A small helical protein offers a binder a mixed chemical problem. Its surface sets greasy side chains beside amides, charges and exposed backbone, so a partner has to cover the nonpolar patches without stranding the polar groups it takes away from water. The target here is an HTH-type FeoC domain-containing transcriptional regulator from Hyphomicrobiales, and the binder is a 92-residue minibinder. All structures and binding outcomes described here come from computation, not from measurement.

Target sequence: MLTLSALKSCLIDRRCASLAELALHFDSSRDAVRQALQQLEAKGSARRKDKSASCRCAGGCGCDEEVWEWCN

Starting binder: NNPKELLSKKTLKKVEKLVKKFKKIVKKKGLSKDFATFADDVLEIVEGQGKNINDKYLKLMVKEFKKHDGEEVAKLVKKFIDELLKIVKADN

Modelled complex:
Amino acid sequence: MLTLSALKSCLIDRRCASLAELALHFDSSRDAVRQALQQLEAKGSARRKDKSASCRCAGGCGCDEEVWEWCN
Amino acid sequence: NNPKELLSKKTLKKVEKLVKKFKKIVKKKGLSKDFATFADDVLEIVEGQGKNINDKYLKLMVKEFKKHDGEEVAKLVKKFIDELLKIVKADN
């Protein structure tokens, strides 16, 4: 179940994960997971990595991976 | 990225009472610890974000509880969130 505690534990274990991976893991909508991640970000427990740096498409592919990492 | 605006002590005490009331209901009905964890998460959000709390997150969580625990349980969570938002909004 998507709680902030479970989301934090998941990020700690994985170090970083994409929004898609987290939504699949919790069987939750991307919107719900993003809002939960933003709550962790407000506390300083998580941050979004630069999409351009972590999932950059060099040849016009549709890669638009939103990646989040645990921080403490 | 909105600046934090903390709630008054009076309002925070009302929120704390509401959280305690909800946790008692969770225990009485034998609901999972996820509900108590959610209530604690909500209290922490209110303490840190005050009037800038994101009600979109809270409303999406009602949908999550509906999906995973069913309609009757989701009504309990929605009632908790509705009461919470009334308390927070009345802090002016």

The binder's second helix lies against target M1, T3, L4, Q39 and K43. Its third helix also reaches the start of the target chain, along with the loop around target D27 and S28 and the helix running from D31 to Q39. Each candidate is built from the incumbent, the best design so far, and compared with it. Changes always refer to the binder.

The first candidate is K4V+I45V. Binder K4 has no steady contact, while I45, in helix 2, packs against target L4 and Q39. The pair is predicted to be neutral, so the starting design stays. V45 keeps Q39 but no longer reaches L4, which suggests that this particular touch is dispensable.

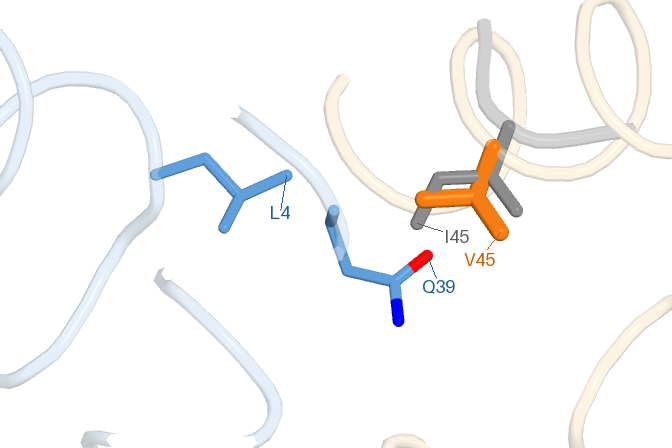
I45V beside target L4 and Q39, with the old side chain gray, the new one orange and target residues blue. Only one of the repeated predictions is pictured each time, with dashes for its possible hydrogen bonds; the discussion ignores those that don't recur across predictions.

In D41V+E64N, both changes replace acids. D41 rests on target L4 and hydrogen-bonds to its backbone; E64, in helix 3, bonds to target S28 and lies against S28 and A32. Predicted affinity falls sharply, and no reliable bound arrangement emerges. Valine has no side-chain group for hydrogen bonding and asparagine is shorter than glutamate, so either could be responsible.

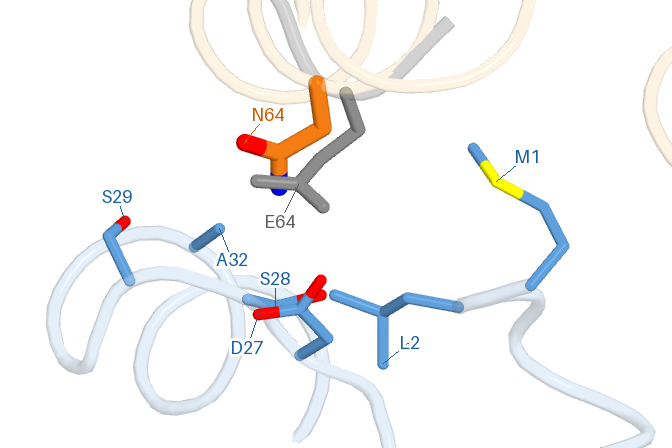
E64N overlaid on the incumbent's pose, near target D27, S28, S29 and A32.

D34N+K56H alters D34, which sits against target M1 and T3, and K56, which leans on target Q35. The modelled interface is essentially unchanged. N34 keeps only M1, H56 holds Q35 and adds a hydrogen bond to target D31, and binder M61 slips off target L2. The gains and losses may cancel.

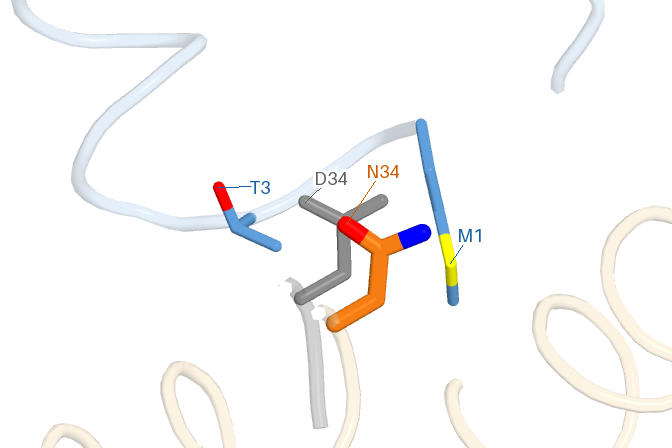
D34N with target M1 and T3.

Next, Q49M+K56Q replaces the glutamine that hydrogen-bonds to target Q39 and the lysine lying on target Q35. Predicted affinity holds steady. M49 only grazes Q39, and Q56 still covers Q35. The lost bond seems to be worth little, perhaps because water can satisfy these amides equally well.

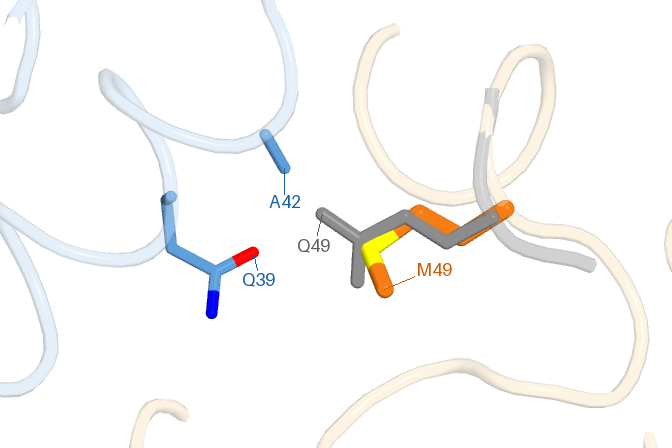
Q49M with target Q39 and A42.

I45K+Y57W changes neighbours at the interface: I45 touches target L4 and Q39, and Y57, in helix 3, spreads across target L4, Q35, A36 and Q39. The combination is predicted to be strongly deleterious, with no trustworthy pose to inspect. Tryptophan may be too bulky for the tyrosine's space, or the new lysine may be repelled by target K43.

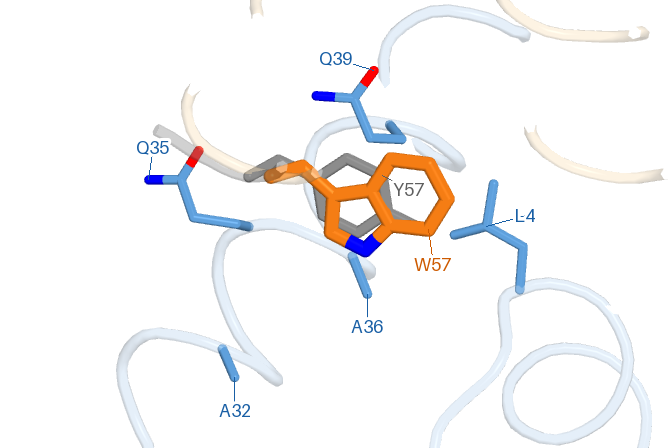
Y57W among target L4, A32, Q35, A36 and Q39.

With K56S+E64D, the side chains on target Q35 and on target S28 and A32 both get shorter. The net effect on predicted binding is negligible. S56 hardly reaches Q35, while D64 gives up the packing but keeps the hydrogen bond to S28. Binder F35 now meets target M1, and binder H68 bonds to the backbone of target F26. A shorter acid can apparently serve at position 64.

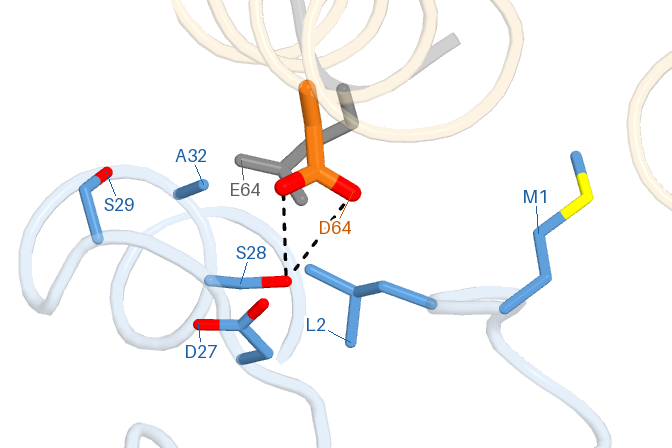
E64D near target D27, S28, S29 and A32.

D41L+Y57L puts leucine in place of the aspartate bonded to the target L4 backbone and the tyrosine covering target L4, Q35, A36 and Q39. This is predicted to weaken binding severely, and the complex cannot be placed with confidence. Greasiness alone seems insufficient, since leucine supplies neither a hydrogen-bond acceptor nor a broad, flat ring.

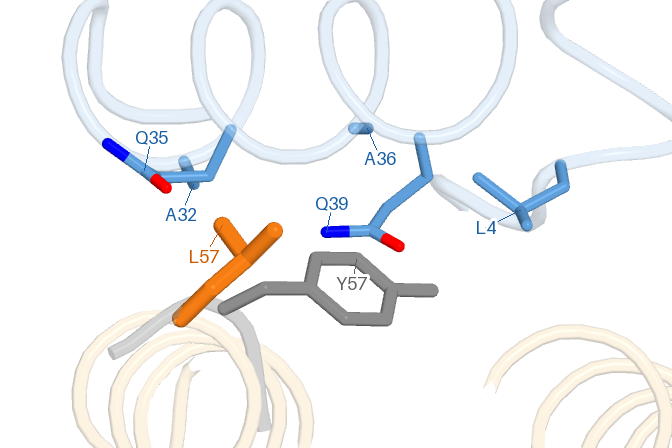
Y57L superimposed on the incumbent's pose, with target L4, Q35, A36 and Q39.

I45E+K56R brings an acid to the position against target L4 and Q39 and swaps the base on target Q35. Predicted affinity stays level, although much rearranges. E45 packs on target L4 and K43, bonds to Q39 and forms a salt bridge with K43; R56 pairs with target D31. Binder D41 gains bonds to target S5, and binder N54 takes over from Q49 in bonding to Q39. The new charge pairs may only repay the cost of shedding their water.

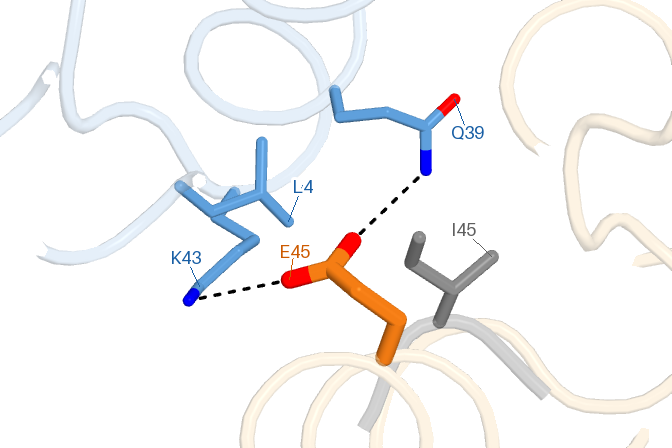
I45E with target L4, Q39 and K43.

In D41S+K67N, D41 is the partner of the target L4 backbone, and K67 forms a salt bridge with target D27 while bonding to its backbone. The modelled interface deteriorates drastically, leaving no dependable pose. Both replacements stay polar but lose charge and reach, which plausibly loosens the grip of both helices at once.

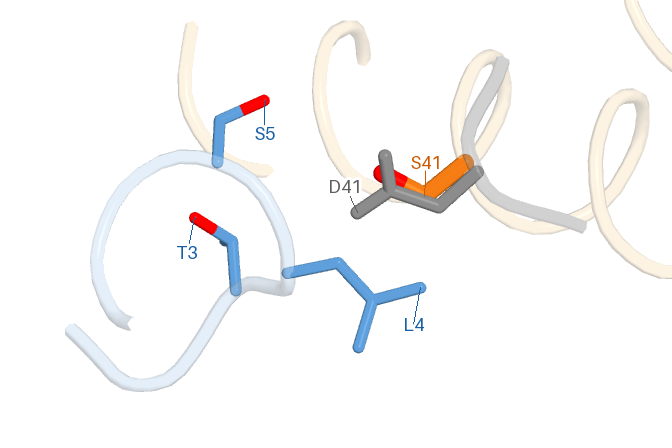
D41S with target T3, L4 and S5.

F35V+T37I falls within helix 2, where binder F35 has no steady contact and T37 packs against target T3. Predicted affinity rises, and this candidate becomes the incumbent. I37 still lies on T3, V35 makes no steady contact, and binder E44 loses its packing on target K43. Isoleucine may cover the T3 methyl group better, but V35 could also help by altering the binder's own packing.

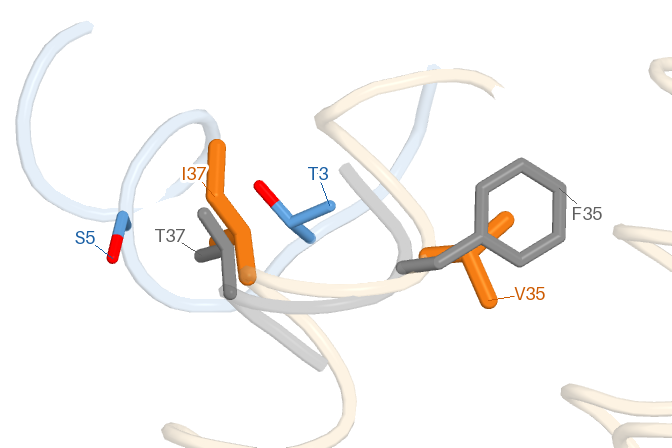
T37I and F35V with target T3 and S5.

On that background, D41L+N54S replaces the aspartate at the target L4 backbone and a loop asparagine that bonds to target Q35. The pair is predicted to be highly deleterious, and no credible complex results. D41 has now been replaced alongside several different changes with the same outcome, making it the likelier cause. Its carboxylate probably accepts a bond from a backbone NH that leucine would leave unsatisfied.

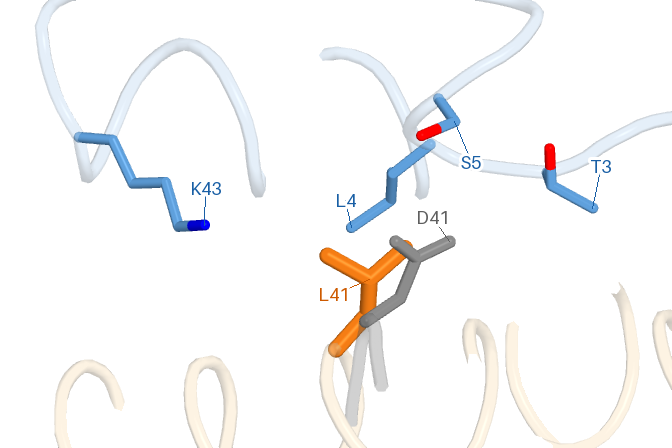
D41L with target T3, L4, S5 and K43.

G48T+I81T involves positions in helices 2 and 4, neither in steady contact with the target. The changes are predicted to be neutral. Neither threonine engages the target, and although binder E44 settles back onto target K43, the incumbent stays.

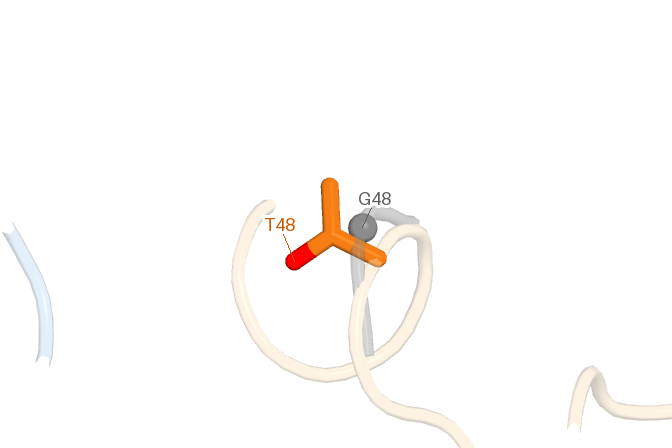
G48T, with no target residue close enough to be drawn.

N1S+D69N changes the binder's first residue, which has no steady contact, and an aspartate in helix 3 that just brushes target M1. The modelled interface improves, and both changes join V35 and I37 in a new incumbent. S1 remains out of contact, N69 still only brushes M1, and binder N54 loses its bond to target Q35. These contacts do not explain the gain.

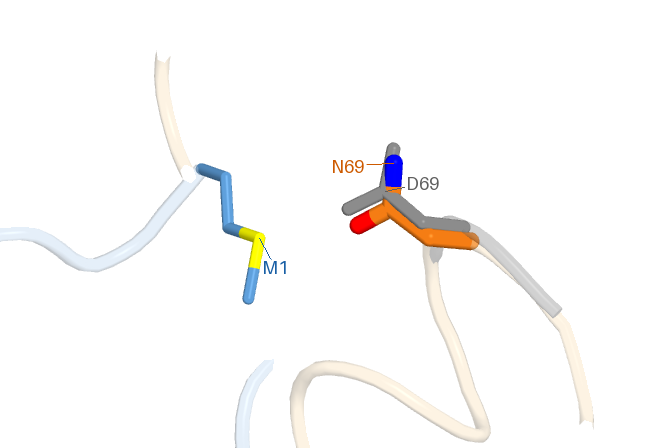
D69N beside target M1.

I45Q+E64T revisits I45, on target L4 and Q39, and E64, which in this incumbent bonds to target S28 and the S29 backbone while packing on S28 and A32. It is predicted to weaken binding and is set aside. Q45 preserves the isoleucine's contacts, but T64 leaves the loop and touches target M1 instead. Binder N54 and H68 pick up bonds to target Q35 and F26, evidently without compensating. Since aspartate kept the S28 bond and was tolerated, losing that bond is the likelier cause.

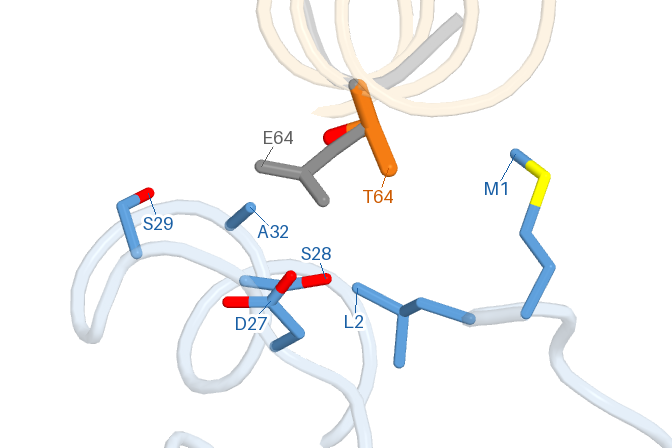
E64T near target M1, S28, S29 and A32.

E44Q+F65M removes the charge that pairs with target K43 and the ring that rests on target M1. Predicted affinity barely moves. Q44 hydrogen-bonds to K43 and M65 still packs on M1, so a neutral polar group and a flexible nonpolar one appear to be adequate substitutes.

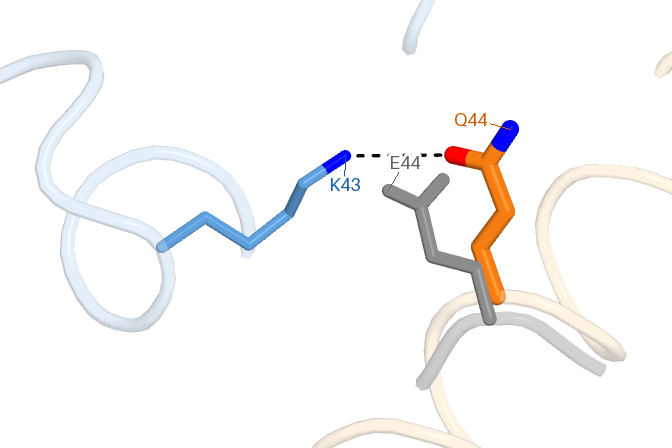
E44Q with target K43.

D41T+L60F alters the aspartate at the target L4 backbone and the leucine lying across target D31, A32 and Q35. Here predicted affinity falls. T41 packs on L4 without the hydrogen bond, while F60 touches the same residues as the leucine. Binder M61 loses target L2, and binder E64 trades its S29 bond for contact with L2. The missing backbone bond fits the earlier results at position 41, though the larger ring may also displace helix 3.

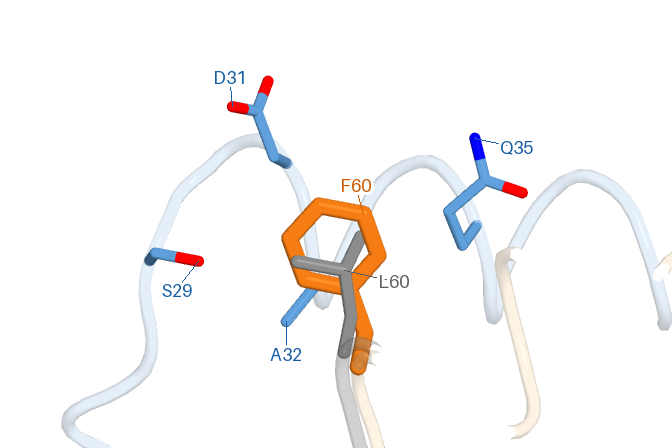
L60F with target S29, D31, A32 and Q35.

In I45L+N69Y, the old residues pack on target L4 and Q39 and skim target M1, respectively. The modelled interface is no better and no worse. L45 reproduces the isoleucine's contacts and Y69 now packs on M1, while binder D34 loses target T3. Extra cover for M1 seems to buy little.

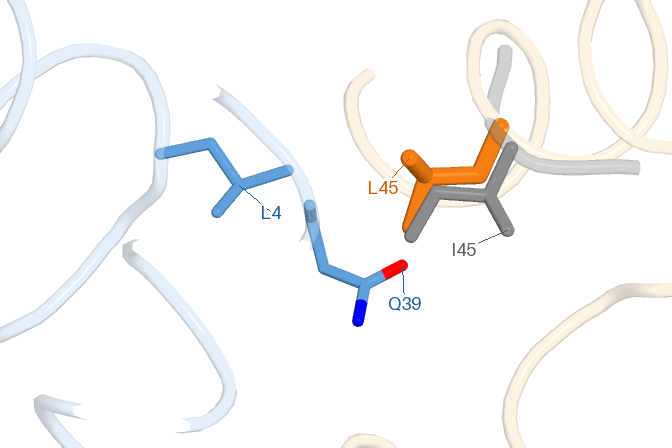
I45L with target L4 and Q39.

I37A+M61L replaces the side chains that pack on target T3 and L2. Predicted affinity drops steeply. A37 has no steady contact, L61 scarcely touches target M1 and L2, and binder E64 loses its bond to the S29 backbone. Both helices thus lose hold on the start of the target chain. The M61 contact has lapsed before without a net penalty, which hints at position 37, but the changes are not tested separately.

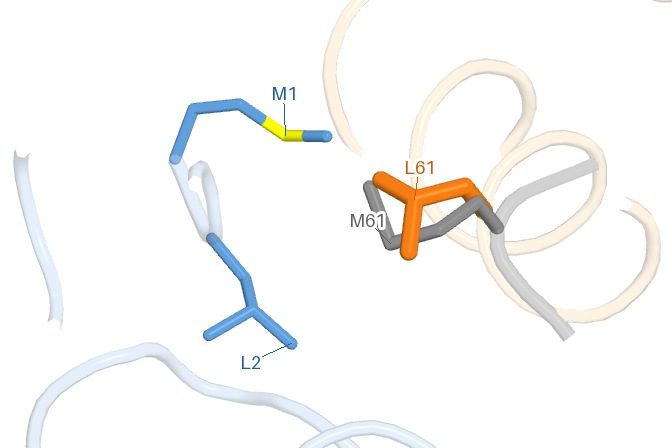
M61L with target M1 and L2.

Y57P+F65N exchanges aromatic residues of helix 3, one spanning target L4, Q35, A36 and Q39 and the other on target M1. The modelled interface deteriorates greatly. P57 makes only glancing contact with Q35 and Q39, although N65 stays on M1. Binder D34, M61 and E64 also lose contacts, with target T3, L2 and S29 respectively. Proline removes the broad aromatic surface and may distort the helix, which could explain such widespread losses.

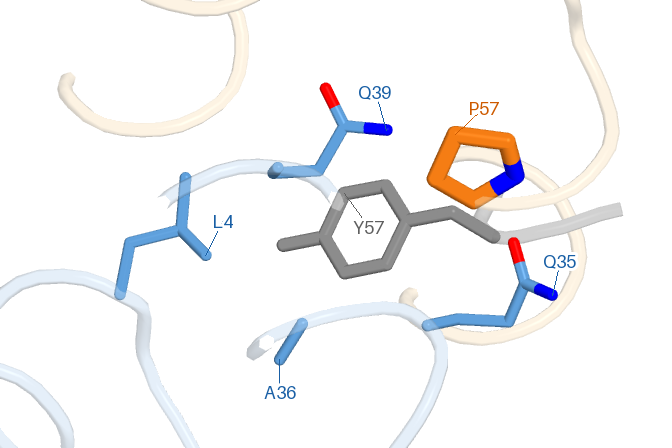
Y57P with target L4, Q35, A36 and Q39.

The best design overall carries N1S+F35V+T37I+D69N. Its interface is modelled with confidence, and it is predicted to bind far better than the starting design.

Final binder: SNPKELLSKKTLKKVEKLVKKFKKIVKKKGLSKDVAIFADDVLEIVEGQGKNINDKYLKLMVKEFKKHNGEEVAKLVKKFIDELLKIVKADN

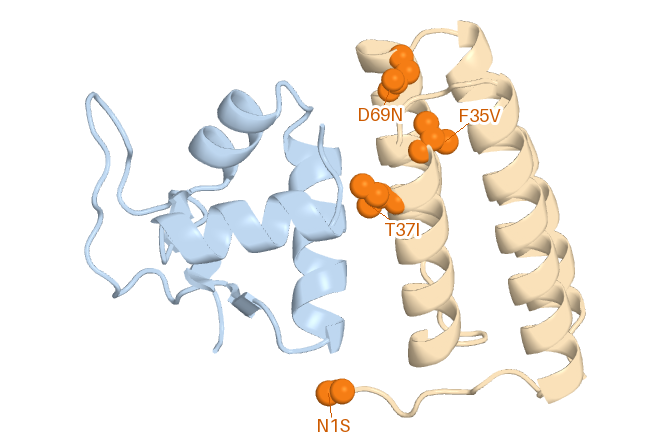
The final complex, with the target pale blue, the binder pale orange and side chains that differ from the start as orange spheres.

The predictions favor a binder that holds the start of the target chain with both hydrogen bonding and close packing. That means aspartate at binder position 41 for the target L4 backbone, isoleucine at 37 against target T3, and probably methionine at 61 against L2. They favor tyrosine at 57, across target L4, Q35, A36 and Q39, and an acid at 64 that can reach target S28. Leucine at 60 and lysine at 67, facing target A32 and D27, are prudent to keep. Because changes came in pairs, each assignment is an inference.

There is more freedom around these positions. Binder position 45 accepts valine, leucine or glutamate, 56 takes a range of polar residues, and 34, 44, 49 and 65 each tolerate a substitute, though none of these swaps brings a predicted gain. The predictions argue against replacing D41 or Y57, losing the bond from position 64 to the target loop, and stripping the packing from target L2 and T3 together.